# Nanobody mutations against a DUF2934 domain-containing protein

The target is a DUF2934 domain-containing protein from Acetobacteraceae, and the sequence used may represent only one domain of it.

Target sequence: MRNPTRQPPFSTYWDRVNEALRTAGEPTAQRVEAETPYETGQPAEDAASVIIDQRRHHAAEEDRADQVYWEGH

The site is mostly helical, running from about Val32 to Thr40 and from Val50 to His58, with nearby loop residues such as Gln30 and Gln42. It mixes nonpolar, polar and charged side chains. The binder is a 122-residue nanobody (VHH), numbered sequentially along its chain rather than by an antibody scheme.

Starting nanobody sequence: QVQLQESGGGLVQAGGSLRLSCAASGTTSNIYLMGWYRQAPGKEREFVATINRGGTPSYADSVKGRFTISRDNAKNTVYLQMNSLKPEDTAVYYCAVLKPGPGPYSGFYVYWGQGTQVTVSS

The two are predicted to dock like this:
Amino acid sequence: MRNPTRQPPFSTYWDRVNEALRTAGEPTAQRVEAETPYETGQPAEDAASVIIDQRRHHAAEEDRADQVYWEGH
Amino acid sequence: QVQLQESGGGLVQAGGSLRLSCAASGTTSNIYLMGWYRQAPGKEREFVATINRGGTPSYADSVKGRFTISRDNAKNTVYLQMNSLKPEDTAVYYCAVLKPGPGPYSGFYVYWGQGTQVTVSS
């Protein structure tokens, strides 16, 4: 791994991403969540962090949309 | 919808330093990661460094201790301070940003700059 400039096989990367997600109490990744980080060469730990951030970002957007709806009624 | 412009590349002698900058324009809200990648002739593009929204960096082993990534969120700009440069650091350096995709379990949007050449002579 250290000798080549490439990432490990995707399946190995995927397992490492999911181990980090599991440790953080997060559901298993969808494959598409890990594909972009893998293709850009990001370490699996960074991928897990970004996946969590995206999940929380969309959860926060959902909460804001709900609040705006109620305030408009 | 994000445009990236790298600058700061050039020719430098081994042991020297350079500072790269990359400014993001367009729809620059909610950038998860900003990062630097490089590609030497005849090689695949490789990861150099990333920095997340909170300012936490990550580095490739080959540059750890020599390169420092930072970001200025007010300017949507990422920097790469490159010290103790070696001839093997010679490459085109690309800036990239990662933005939220369409949903919480989706892929991400990635945008790339056009690259800036770094040449380290012995």

All structures and binding effects described here are predicted by computation, and none is an experimental result. Each round makes one mutation in the current lead, initially the starting nanobody, and is compared with that lead.

Round 1. Leu33→Glu changes a CDR1 residue that packs against the target's Val50. The mutation is predicted to impair binding and is not kept. The variant has no reliable bound model, but a likely reason is that a carboxylate is a poor partner for a nonpolar valine and is costly to shield from water.

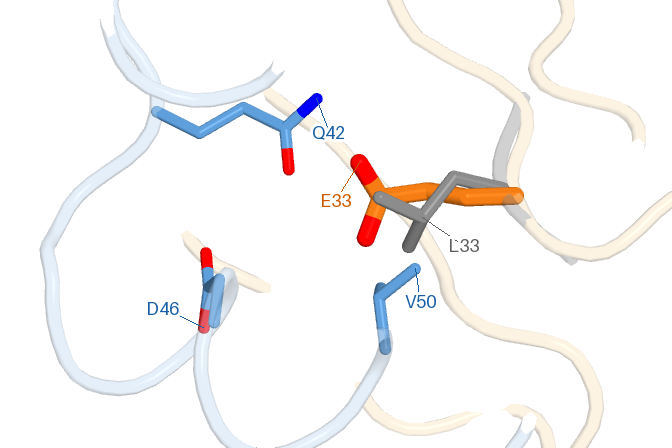
Leu33→Glu, overlaid on the lead's pose near the target's Gln42, Asp46 and Val50, with the old side chain in gray, the new one in orange and target residues in blue. Throughout, dashed lines are the polar contacts of just the one model drawn; a bond that most other predictions lack is treated as absent in the text.

Round 2. Gly107→Phe adds an aromatic ring in CDR3, where the glycine only grazes the target's Val32 and Gln54. Predicted binding is sharply reduced, and the glycine stays. The complex cannot be modelled with confidence. A broad, rigid ring may be hard to accommodate this close to the target.

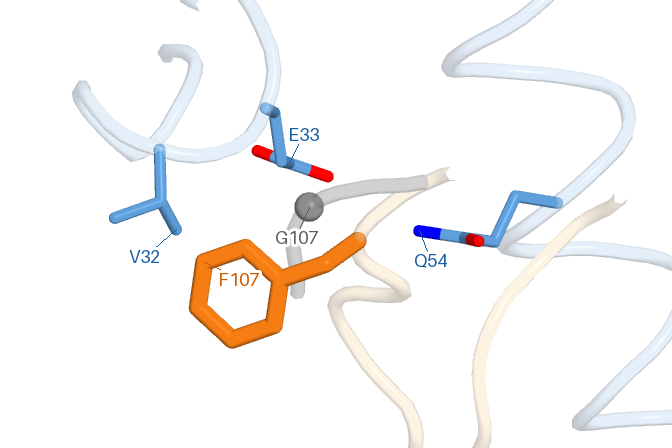
Gly107→Phe, overlaid on the lead's pose near the target's Val32, Glu33 and Gln54.

Round 3. Phe108→Asn replaces a CDR3 ring that lies against the target's Glu33, Pro37, Val50, Ile51 and Gln54. Predicted affinity decreases greatly, so the mutation is dropped. No dependable pose emerges. The phenylalanine spans both helical stretches of the site, and a small polar amide probably cannot cover the largely nonpolar surface between them.

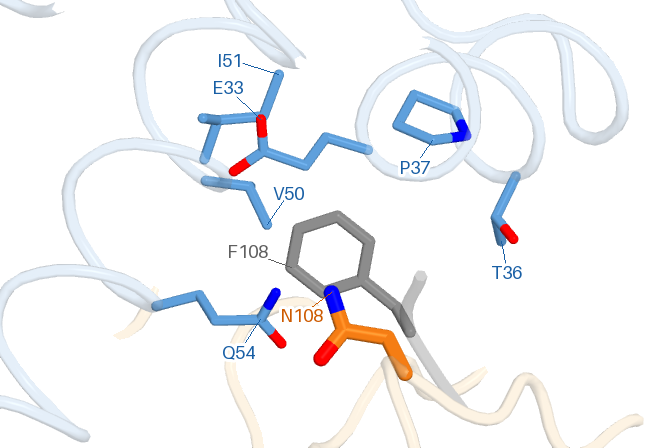
Phe108→Asn, overlaid on the lead's pose among the target's Glu33, Thr36, Pro37, Val50, Ile51 and Gln54.

Round 4. Asn52→Ala shortens a CDR2 residue that has no consistent contact with the target. This is predicted to weaken binding, and the lead is unchanged. The variant's placement is uncertain, and the contacts do not explain the loss. The asparagine may help shape its own loop.

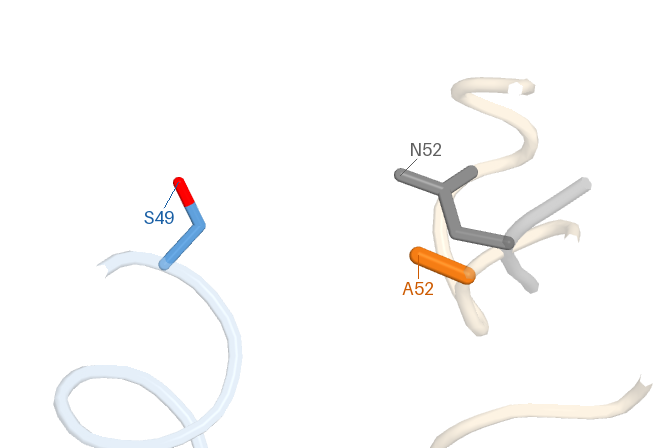
Asn52→Ala in the nanobody, with the target's Ser49.

Round 5. Gly107→Leu puts a branched aliphatic side chain on the CDR3 glycine that sits at the margin of the target's Val32 and Gln54. The mutation is predicted to impair binding severely and is discarded. As with phenylalanine, no trustworthy bound arrangement is found, which suggests that wide hydrophobic groups fit poorly here.

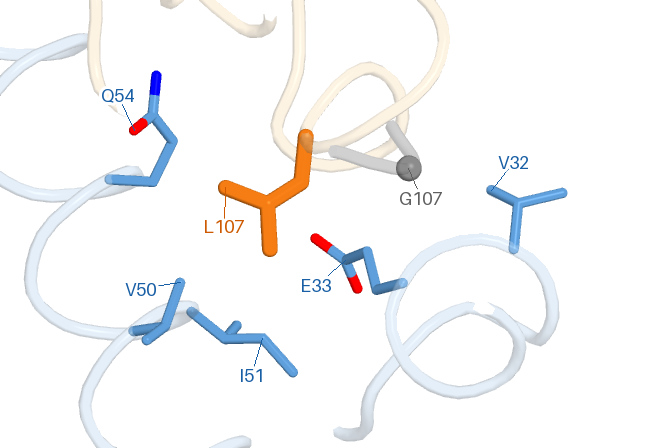
Gly107→Leu, with the target's Val32, Glu33, Val50, Ile51 and Gln54.

Round 6. Leu98→Trp enlarges a CDR3 residue that rests on the target's Val50. Predicted binding is improved, and the variant becomes the current lead. The tryptophan keeps the Val50 contact and extends to the target's Thr36, Pro37, Thr40 and Gln42. In the nanobody framework, Tyr37 gains a hydrogen bond to Gln42 and Phe47 packs against the same residue. The indole probably fills space between the helical stretches that leucine leaves open.

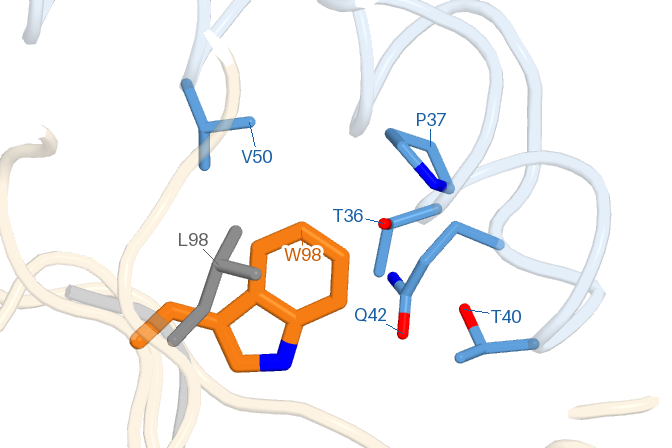
Leu98→Trp, with the target's Thr36, Pro37, Thr40, Gln42 and Val50.

Round 7. Pro100→Phe exchanges a CDR3 proline that contacts the target's His57. The mutation is predicted to strengthen binding and is carried forward with Trp98. The new ring touches the target's Asp53 and Gln54 as well as His57. Two CDR1 residues give up some packing, Tyr32 on the target's Gln54 and Leu33 on its Val50. A flat aromatic face can lie along polar side chains and a histidine ring, and this wider coverage appears to outweigh the losses.

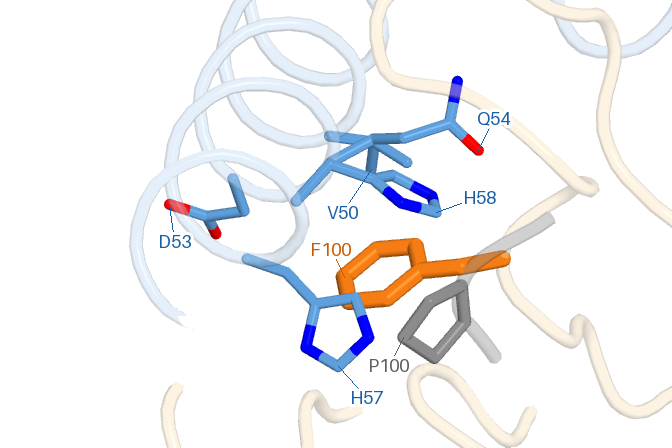
Pro100→Phe, with the target's Val50, Asp53, Gln54, His57 and His58.

Round 8. Gly107→Lys places a long, positively charged side chain at the CDR3 position that lightly brushes the target's Val32 and Gln54. Predicted affinity increases, and Lys107 joins Trp98 and Phe100 in the current lead. The lysine packs on Val32, while the nanobody's Tyr37 loses its packing on the target's Thr40. An unbranched, flexible chain may fit where phenylalanine and leucine do not, leaving its charge in solvent. The target's nearby Glu33 and Glu35 could favor that charge, although no salt bridge is seen. Lysine is also tested in a different background from the other two, so side-chain chemistry may not be the whole explanation.

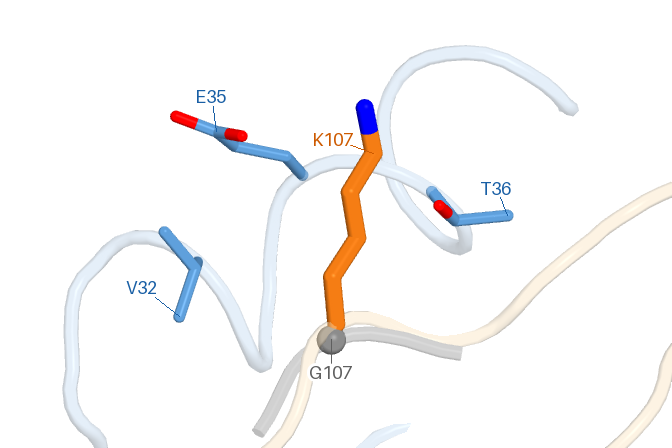
Gly107→Lys, with the target's Val32, Glu35 and Thr36.

Round 9. Phe100→Thr substitutes a small polar residue for the CDR3 ring covering the target's Asp53, Gln54 and His57. Predicted binding is much reduced, and Phe100 is retained. The threonine makes only marginal contact with Gln54 and His58. The nanobody also loses hydrogen bonds from Asn30 to the target's His57, and from Tyr37 and Trp98 to its Thr40. New packing by the nanobody's Tyr32, Tyr37 and Phe47, on Asp53, Thr40 and Gln42 respectively, does not compensate. Removing the ring seems to shift the wider interface.

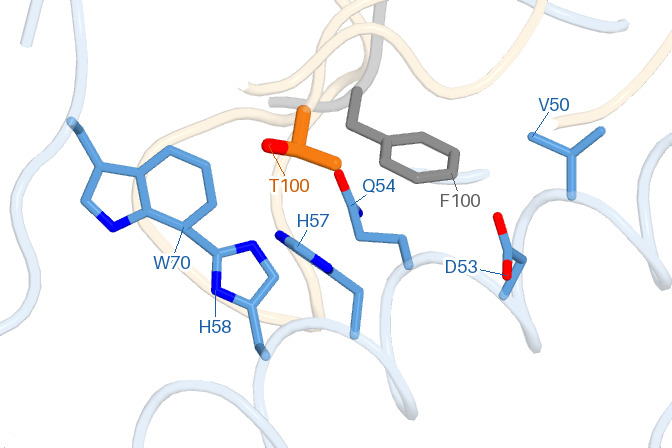
Phe100→Thr, with the target's Val50, Asp53, Gln54, His57, His58 and Trp70.

Round 10. Pro102→Phe alters a CDR3 proline that only skims the target's His58. The mutation is predicted to weaken binding greatly and is set aside. The ring engages His58 no more than the proline does. The nanobody's Asn30 loses its hydrogen bond to the target's His57, though its Tyr37 gains packing on Thr40 and its Ser58 a hydrogen bond to Asp46. The proline may matter mainly for positioning Gly101 and Gly103, whose backbones hydrogen-bond to the target's Gln54 and His58.

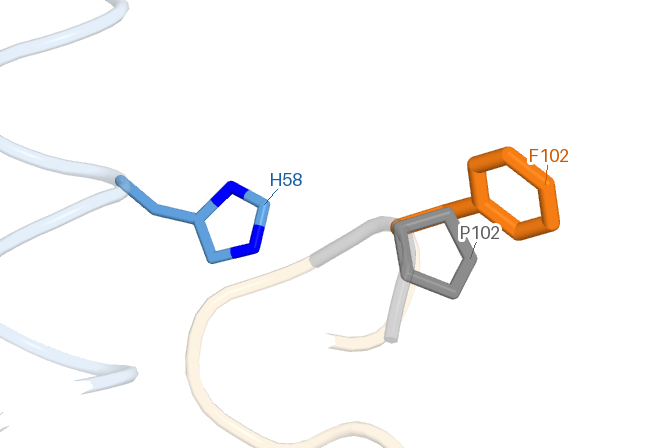
Pro102→Phe, with the target's His58.

Round 11. Phe108→Ser removes the CDR3 ring that, in the current lead, contacts the target's Glu33, Thr36, Pro37, Val50, Ile51 and Gln54, and whose backbone hydrogen-bonds to Thr36. Predicted affinity decreases steeply, and the lead stands. Serine keeps the backbone bond but none of the packing. The nanobody also loses the hydrogen bonds from Asn30 to His57 and from Gly101 to Gln54, along with the Phe100 contact on Asp53. Together with round 3, this points to the phenylalanine side chain as an anchor that steadies the surrounding interface.

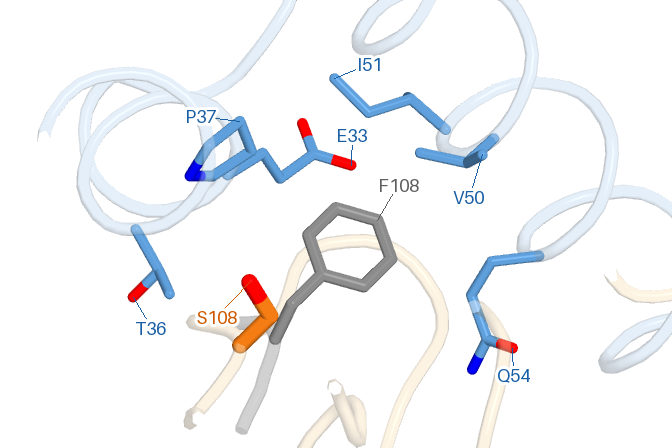
Phe108→Ser, with the target's Glu33, Thr36, Pro37, Val50, Ile51 and Gln54.

Round 12. Gly103→Arg adds a large charged side chain to a CDR3 residue whose backbone hydrogen-bonds to the target's Gln54 and His58. Predicted binding is strongly reduced, so the glycine remains. Those bonds give way to faint contact, and the neighboring Pro104 no longer packs on the target's Arg55. Glycine probably permits a backbone shape or a close approach that arginine does not.

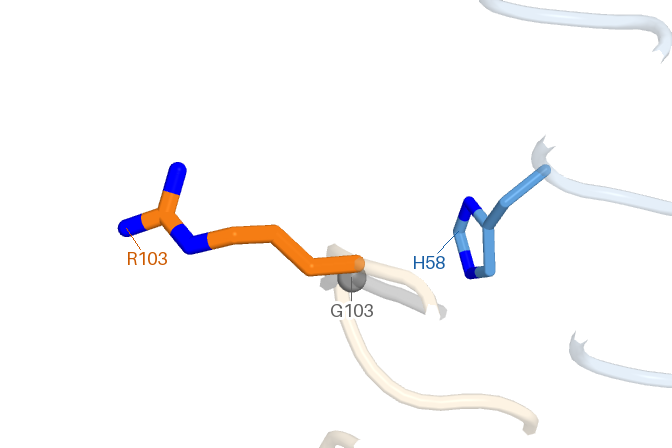
Gly103→Arg, with the target's His58.

Round 13. Trp98→Pro replaces the CDR3 tryptophan that, in the current lead, packs on the target's Thr40 and hydrogen-bonds to it. The mutation is predicted to impair binding heavily and is not adopted. The variant yields no credible pose. Proline lacks the indole's reach and its hydrogen-bond donor, and since it also lacks a backbone NH, it may distort the base of CDR3.

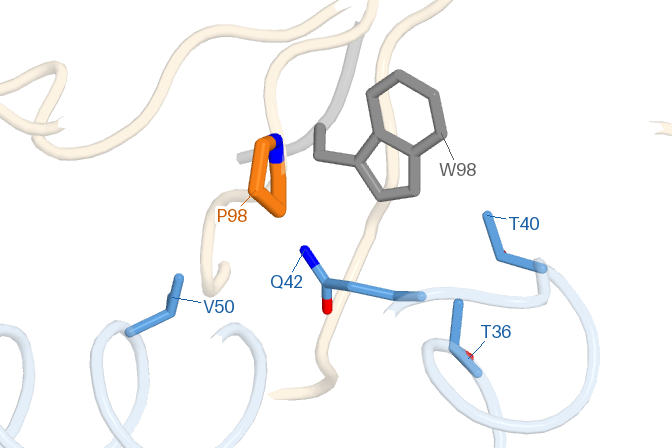
Trp98→Pro, with the target's Thr36, Thr40, Gln42 and Val50.

Round 14. Phe100→Ile swaps the CDR3 ring lying on the target's Asp53, Gln54 and His57 for an aliphatic side chain. Predicted affinity decreases by a wide margin, and phenylalanine is kept. The binding mode is unresolved, but hydrophobicity alone appears insufficient. Isoleucine and threonine both lack a flat face, and both branch next to the backbone, which may further strain this loop.

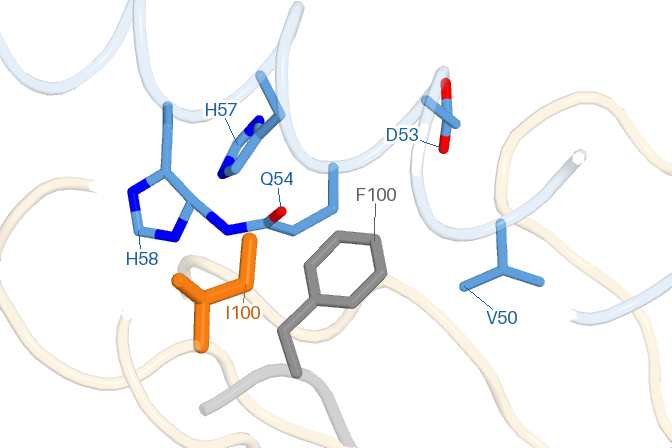
Phe100→Ile, with the target's Val50, Asp53, Gln54, His57 and His58.

Round 15. Pro102→Gln introduces a flexible polar residue at the CDR3 proline that has slight contact with the target's His58. This is predicted to weaken binding substantially, and the proline stays. Glutamine likewise only grazes His58. The nanobody's Asn30 again loses its hydrogen bond to the target's His57, while its Phe47 picks up packing on the target's Arg2. Similar losses with aromatic and polar replacements suggest that the proline's backbone constraint is what counts.

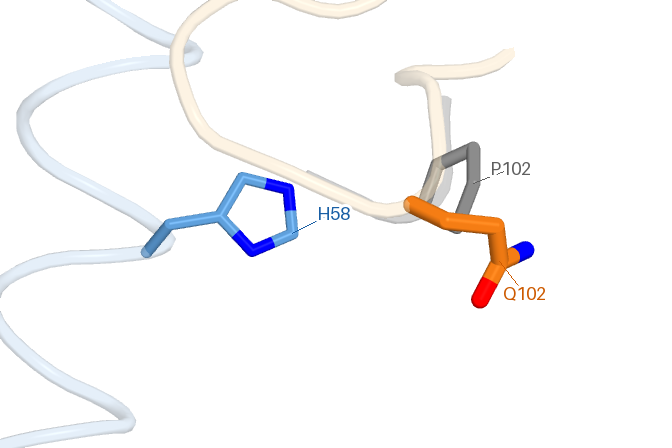
Pro102→Gln, with the target's His58.

Round 16. Pro104→Phe changes a CDR3 proline that sits against the target's Arg55 and His58. Predicted binding is greatly reduced, and the mutation is not retained. No reliable complex is obtained. The compact proline may both fit this surface and hold the loop's turn, roles that a larger, more mobile side chain would struggle to fill.

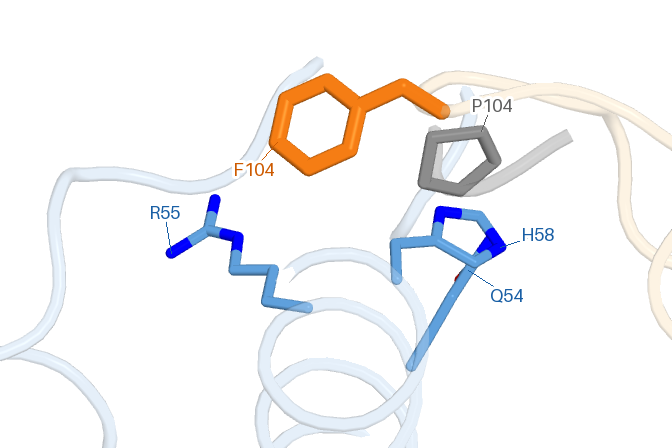
Pro104→Phe, with the target's Gln54, Arg55 and His58.

The best design overall is the lead from round 8, carrying Leu98→Trp, Pro100→Phe and Gly107→Lys. Its predicted binding is greatly improved over the starting nanobody, and its interface is modelled with moderate confidence.

Final nanobody sequence: QVQLQESGGGLVQAGGSLRLSCAASGTTSNIYLMGWYRQAPGKEREFVATINRGGTPSYADSVKGRFTISRDNAKNTVYLQMNSLKPEDTAVYYCAVWKFGPGPYSKFYVYWGQGTQVTVSS

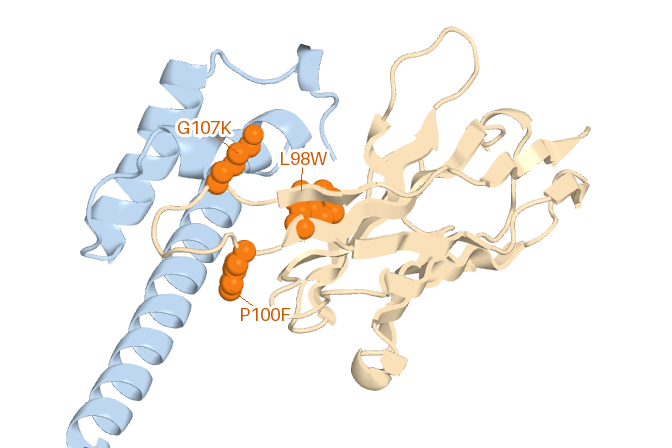
The whole final complex, with the target in pale blue, the nanobody in pale orange and the side chains that differ from the start as orange spheres.

The predictions favor a binder whose CDR3 covers both helical stretches with aromatic side chains. Phe108 spans the surface formed by the target's Thr36, Pro37, Val50 and Ile51, Trp98 packs on and hydrogen-bonds to the target's Thr40, and Phe100 lies along its Asp53, Gln54 and His57. The nanobody's Gly101-Pro102-Gly103-Pro104 segment is best preserved, as it presents backbone hydrogen bonds to the target's Gln54 and His58 and packing to its Arg55. At nanobody position 107, beside the target's Val32, flexible lysine is favored. The nanobody's Asn30 and Tyr37 add hydrogen bonds to the target's His57 and Thr40, though neither is tested by mutation.

The predictions disfavor small polar residues at nanobody position 108, threonine or isoleucine at 100, proline at 98, bulky hydrophobic groups at 107 and glutamate at 33. They also argue for keeping the nanobody's Pro102 and Asn52, since a residue that makes little contact with the target is not necessarily free to change.